Interviewer: How does a small protein grip a surface of exposed hydrophobic side chains and loop backbone, with charges around the rim? That is the problem this site poses on the chemotaxis protein CheW, from a candidate division NC10 bacterium.

The target is: MSQTPGIASPVLAVLPETAPALRACLFALAGSRFAVDVRSAREVAVFDEITAMPRAPRHLVGVANLRGTVLPITDIRALLGLPEARSARSARTLVLRDGALVAAVVVDTVLGLEPFDEIEPADSPVAARVRCPRQFVAGWIAWAGEMLPLLDVPRVLAALRPTTRADEPAQGGPA

The starting 67-residue minibinder is: MKENDFFYNYKEEGILLGFPHIDEDGKEYLYEVFYDEEEKRLKIRITTDKGTYEYYDGEEDKILDLL

Predicted complex (target, then binder):
Amino acid sequence: MSQTPGIASPVLAVLPETAPALRACLFALAGSRFAVDVRSAREVAVFDEITAMPRAPRHLVGVANLRGTVLPITDIRALLGLPEARSARSARTLVLRDGALVAAVVVDTVLGLEPFDEIEPADSPVAARVRCPRQFVAGWIAWAGEMLPLLDVPRVLAALRPTTRADEPAQGGPA
Amino acid sequence: MKENDFFYNYKEEGILLGFPHIDEDGKEYLYEVFYDEEEKRLKIRITTDKGTYEYYDGEEDKILDLL
């Protein structure tokens, strides 16, 4: 990598330097492809038996135990503007994390982990032709001849919370 | 229902996961997940304005008509 002061300036952006701007986990869902920052993804987990919760929010498939931790198993298709799936008792998921919030998100398949040197801004004109709502897009990356949305994991996970918006810092005394 | 309590874990109270939900009709639900050490199974507790209902994993049908 470039470490010496005497090297003439590298002129090609394609040459590897030190670390990419982004490492992303890529996944497919409902015929579309998405990316999340690998730092927001804990693991891929397959659940064979998901415990349903009657009358729960539509995005909540149920709950399941992952090595002693109970996780919500969530379907984000509607959140991302995708056709809804028919529920099953098993699912392939990508476990996403933002601080203390952890949820397993149903995916069709995980495509891999890839480094990226460039991230287009979330408000880039490219967004006009994609199906992902802009509020959940942190940026755009080029992969396999298309522009993929890089999901804003904190916003995705926050949207899986109950519809009532209540933030901890502004809470008065206990009700 | 508890405010600000969603995707929470209260180990001192035995709750592994809990969250509130308000449906399209404005009905309120509180879901709480426990691990029953004697049965070696997950137990789900749902609290509504009609009462509190519990069921074990795989027994969801037992409470559907009560909600």

Designer: The binder lays its strands across the target's Met53, Leu60 and Val70, and its helix beside target Pro54. Every structure and binding outcome here is predicted, not measured.

Interviewer: If F6W/F7Y were made, would predicted binding suffer?

Designer: No, it improves, and both changes carry forward. In a binder loop, Trp6 keeps phenylalanine's contacts with target Arg161 and Pro162 and adds Pro72 and Leu101. Tyr7 loses its predecessor's hold on target Pro72. The larger indole plausibly covers more nonpolar surface, though the changes come together.

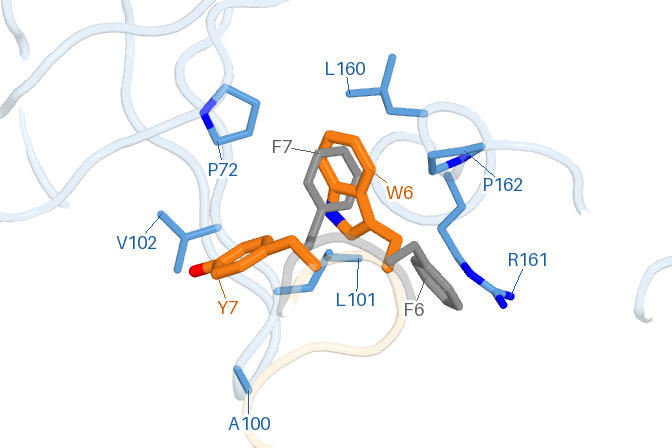
F6W/F7Y near target Pro72, Leu101, Arg161 and Pro162, with old side chains gray, new ones orange and target residues blue. In every panel, a dashed line is a polar contact in that particular model; the text follows the consensus of the predictions, so the two can differ.

Interviewer: Does E3K/L17F make the modelled binder stick better?

Designer: No, predicted binding stays roughly where it was, so neither is kept. On the first strand, Phe17 extends leucine's contact with target Val70 to Val63 and Pro72. Loop residue 3 trades a glancing touch on target Ala100 for Ala175. The extra contact brings no evident gain.

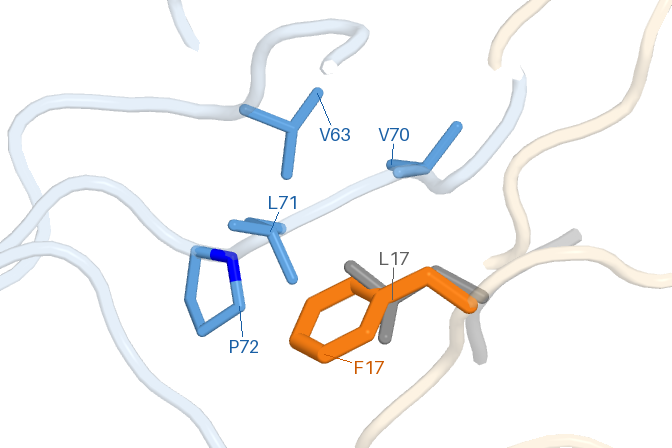
L17F beside target Val63, Val70 and Pro72.

Interviewer: Is W6F/L16W/L67W expected to bind better or worse than the best design so far?

Designer: Worse; predicted binding drops. Phe6 gives up target Pro72. Trp16, on the first strand, adds target Gly68 to Val70, while terminal Trp67 keeps target Arg55 but loses Pro54. Losing both proline contacts may matter, but no change is isolated.

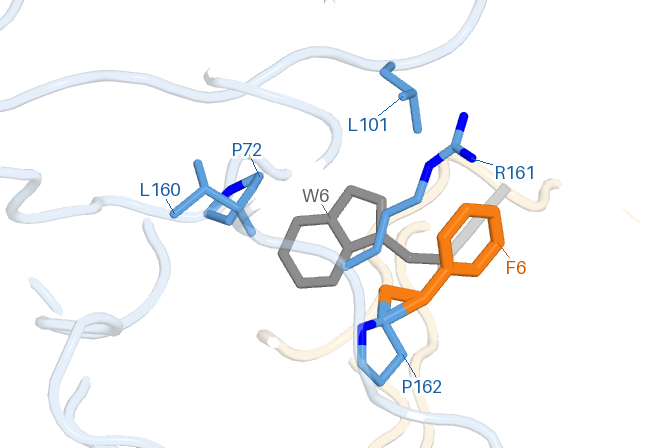
W6F near target Pro72, Leu101, Arg161 and Pro162.

Interviewer: With L17G/Y31I, does the modelled binder become less sticky?

Designer: Yes, far less, and the prediction cannot place it reliably, so the new contacts are unknown. Glycine removes the side chain that met target Val70. On the second strand, isoleucine lacks the hydroxyl with which Tyr31 hydrogen-bonded to the target backbone at Pro54, Arg55 and Ala56. Either loss could be responsible.

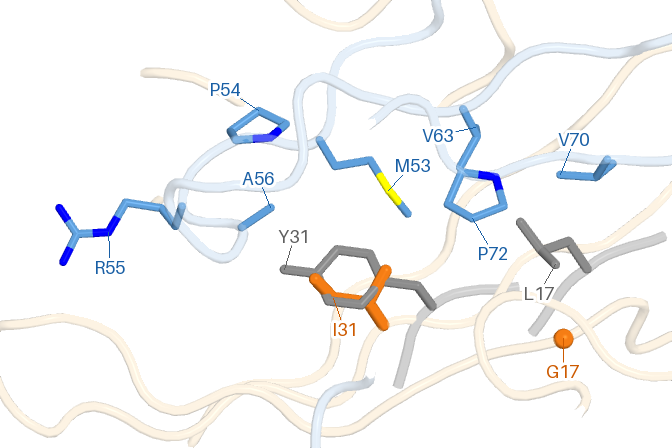
L17G/Y31I with target Met53 through Ala56, Val63 and Val70.

Interviewer: How does D57H look for binding?

Designer: Very promising: predicted binding improves greatly, and this becomes the best design so far. The binder's loop residue Asp57 formed a salt bridge with target Arg89, but sat near the negative Glu49. Histidine gives up that bridge, rests against Glu49, keeps the hydrogen bond to target Thr51 and adds one to the backbone of Ile50. Relieved repulsion and the new bond probably outweigh the lost bridge.

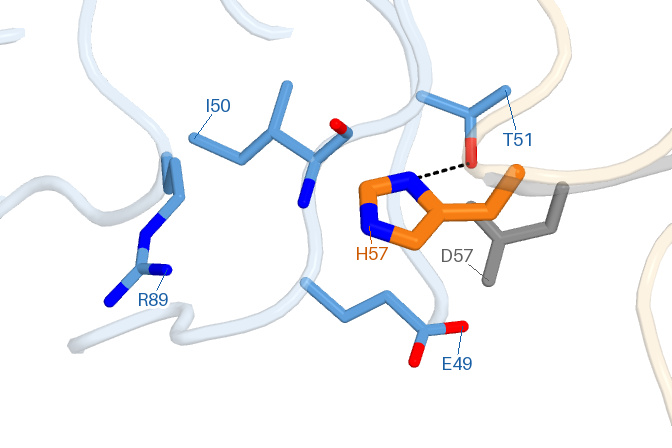
D57H among target Glu49, Ile50, Thr51 and Arg89.

Interviewer: Is Y29L/E60F predicted to bind more tightly than that?

Designer: No, the model has it weaker. Leu29, on the second strand, still meets target Arg55. In the helix, Phe60 spreads over target Ala52, Met53 and Pro54 but cannot make glutamate's hydrogen bond to the Ala52 backbone. I suspect the added packing fails to repay that loss.

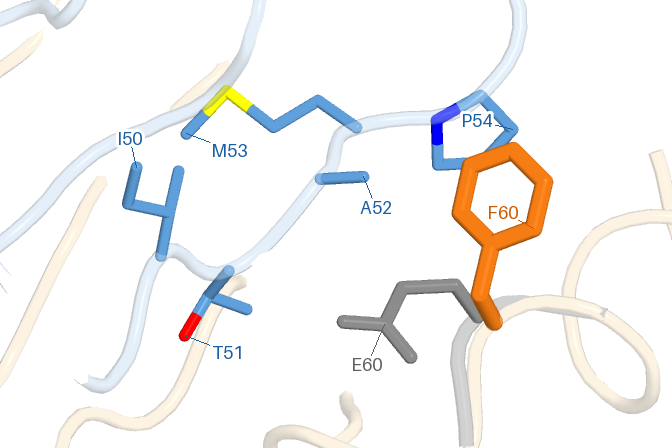
E60F beside target Ala52, Met53 and Pro54.

Interviewer: Would predicted binding suffer with L17W/Y31L?

Designer: Yes, badly. Trp17 adds target Met53, Leu60 and Val63, while the binder's Phe19 loses Met53, perhaps crowded out. Leu31 retains tyrosine's packing on target Met53 and Ala56 but none of its backbone hydrogen bonds. More hydrophobic contact does not appear to compensate.

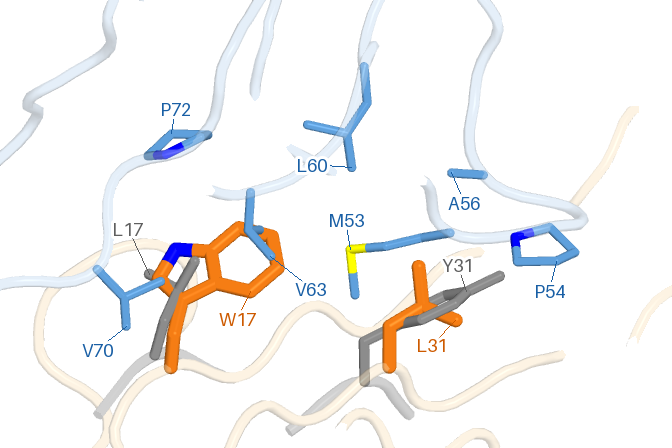
L17W/Y31L around target Met53, Ala56, Leu60 and Val63.

Interviewer: Does L17F/P20V/I44V make it stick better in the model?

Designer: No, predicted binding is about the same, and the variant is set aside. Phe17 adds target Val63, and nearby Val20, like proline, only grazes the region around target Pro162. On the third strand, the shorter Val44 keeps target Met53 but loses Thr51, to which binder His57 also loses its hydrogen bond. Gains and losses may cancel.

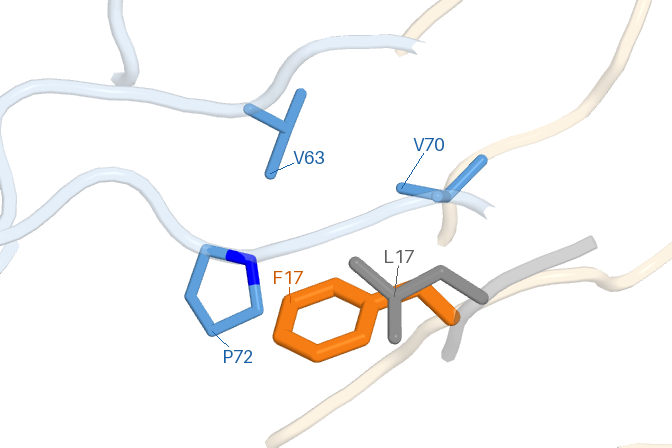
L17F against target Val63, Val70 and Pro72.

Interviewer: Should I expect Y10N/K11P/L64A to bind better or worse?

Designer: Better; predicted binding improves, and all three carry forward. Loop positions 10 and 11 have no lasting target contact before or after. In the helix, Ala64 keeps target Pro54 but loses leucine's contact with Arg55. The contacts don't explain this gain; proline might stiffen the loop, but that is conjecture.

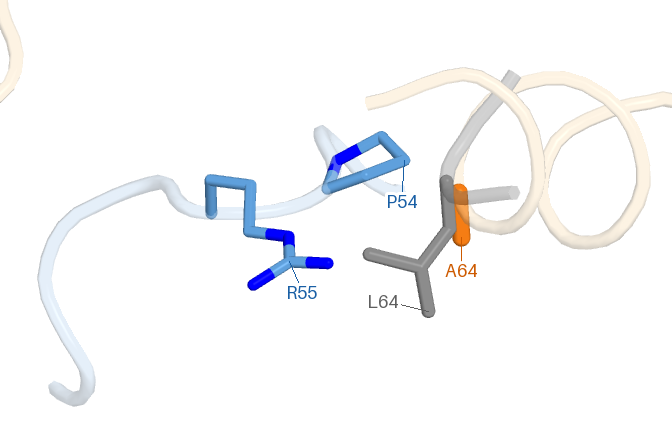
L64A beside target Pro54 and Arg55.

Interviewer: Is the F19D variant predicted to be less sticky?

Designer: Yes, much less, according to the model. Phe19, on the first strand, lay against target Met53, Leu60 and Pro162; aspartate touches only Thr164. The binder shifts, and its Leu16, Leu17 and Leu42 all leave target Val70. The ring seems to be an anchor, in a nonpolar spot where a carboxylate would be costly to bury.

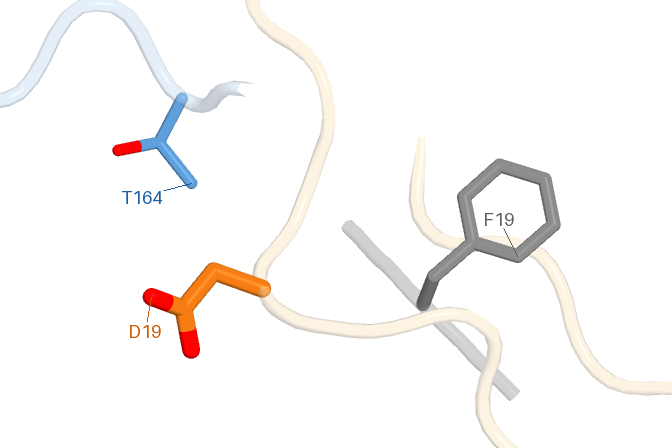
F19D near target Thr164, with the old binder laid onto the new pose.

Interviewer: How does Y29H/E60W/L67I look?

Designer: Very poor; predicted binding deteriorates sharply. His29 still meets target Arg55, but Ile67 loses it. Trp60 lies on target Pro54, abandoning Ala52 and its backbone hydrogen bond. That echoes Phe60, although both variants also replace the binder's Tyr29, so the blame is uncertain.

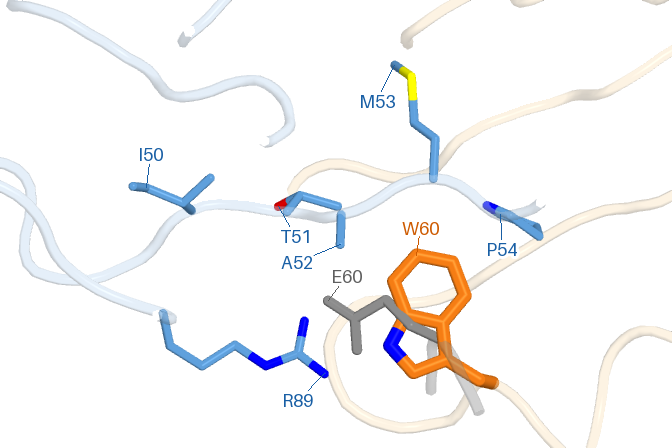
E60W near target Ala52, Met53 and Pro54.

Interviewer: Does L67D bind more tightly in the prediction?

Designer: No, it is computed to be weaker. The terminal residue swaps packing on target Arg55 for a salt bridge with it. Meanwhile, binder His57 loses its bond to the target's Ile50 backbone, and binder Ala64 leaves target Pro54. An exposed ion pair competes with water and may be worth less than leucine's packing.

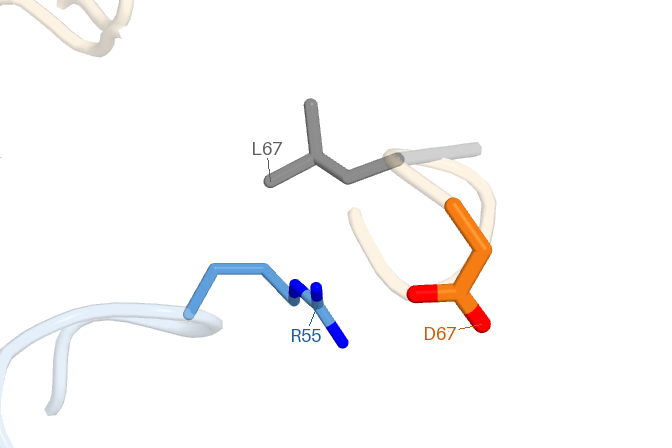
L67D beside target Arg55, with the old binder laid onto the new pose.

Interviewer: If Y7V/Y31L were made, would modelled binding suffer?

Designer: Yes, severely. Tyr7, which touches target Pro72 in the best design so far, becomes a valine that falls short. Leu31 keeps only target Ala56, losing Met53 and the backbone hydrogen bonds. Every variant replacing Tyr31 has fared much worse, which points to its hydroxyl, though another change always accompanies it.

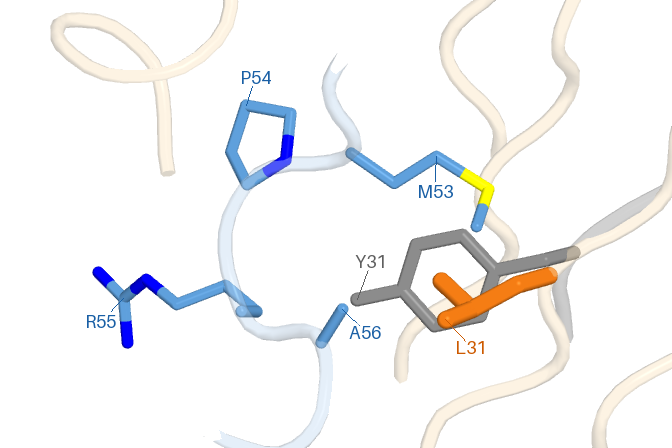
Y31L beside target Met53, Pro54, Arg55 and Ala56.

Interviewer: Is W6Y/P20I expected to stick better?

Designer: No, predicted binding holds roughly level, and neither is adopted. Tyr6 keeps target Arg161 and Pro162 but loses Leu101, while Ile20 merely brushes Pro162. Tryptophan is apparently not the only ring tolerated at position 6.

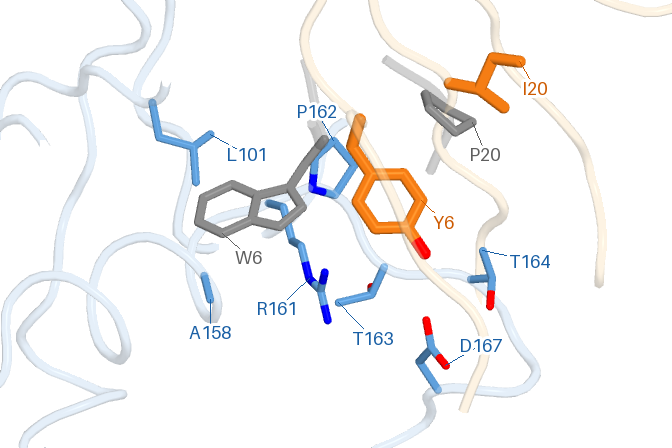
W6Y/P20I near target Leu101, Arg161 and Pro162.

Interviewer: Would L17F/I22L bind better or worse?

Designer: Better, in the prediction, and both are kept. Phe17 again adds target Val63. On the same strand, Ile22 touched only target Arg165; Leu22 also meets Thr163, Thr164 and Glu168, and makes a backbone-to-backbone hydrogen bond with Thr163. Binder Trp6 picks up target Pro72 and Thr74 too. Since earlier Phe17 variants were level, leucine is the likelier contributor, but it is never tested alone.

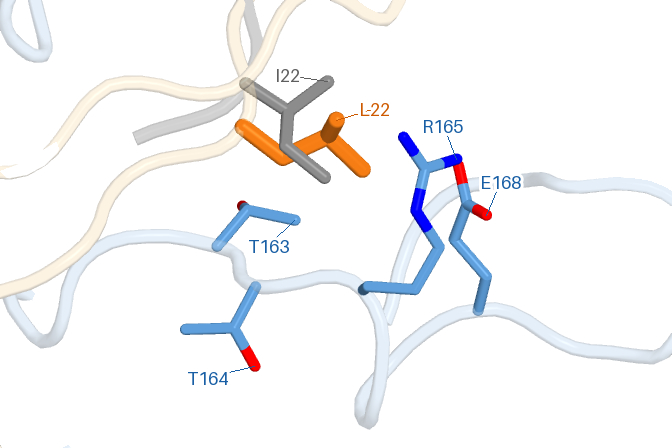
I22L along target Thr163, Thr164, Arg165 and Glu168.

Interviewer: With A64K, does the modelled binder become less sticky?

Designer: No, it is predicted to be about equally sticky, so alanine stays. Lysine touches target Pro54 just as alanine does, and binder Lys2 gains a salt bridge with target Asp98 to no evident benefit. This helix position seems tolerant.

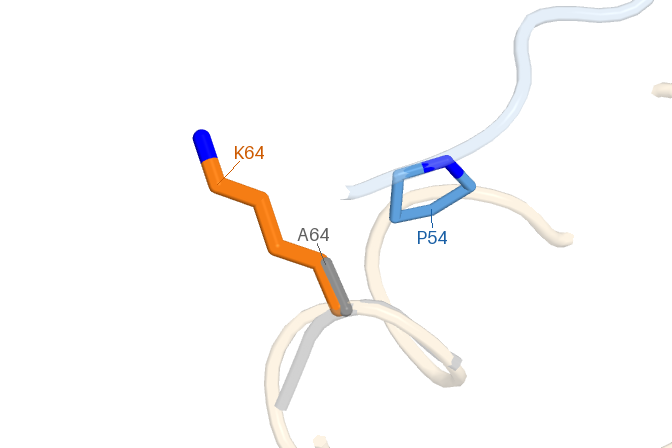
A64K beside target Pro54.

Interviewer: Which design comes out best overall?

Designer: The one combining F6W/F7Y/Y10N/K11P/L17F/I22L/D57H/L64A. Its interface is confidently modelled, and it is predicted to bind far better than the start.

Its sequence is: MKENDWYYNNPEEGILFGFPHLDEDGKEYLYEVFYDEEEKRLKIRITTDKGTYEYYHGEEDKIADLL

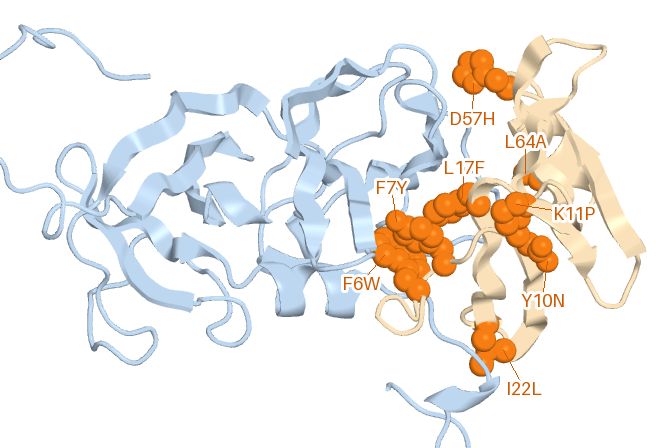
The final complex, with the target pale blue, the binder pale orange and side chains that differ from the start as orange spheres.

Interviewer: What does this target want from a binder?

Designer: The predictions favor a hydrophobic center edged by hydrogen bonds to the target's backbone. The clearest evidence supports binder Phe19 against target Met53 and Leu60, and His57 in place of an acid beside target Glu49. From combined changes, they also favor Tyr31 bonding to the target's Pro54 loop and Glu60 to its Ala52 backbone.

Around those, they favor a large aromatic at binder position 6 near target Pro162, phenylalanine or leucine at 17 over target Val70, leucine at 22 along target Thr163 to Arg165, and leucine at 67 on target Arg55. They disfavor putting charge in the nonpolar center, trading backbone hydrogen bonds for hydrophobic bulk, and replacing that terminal leucine's packing with a salt bridge.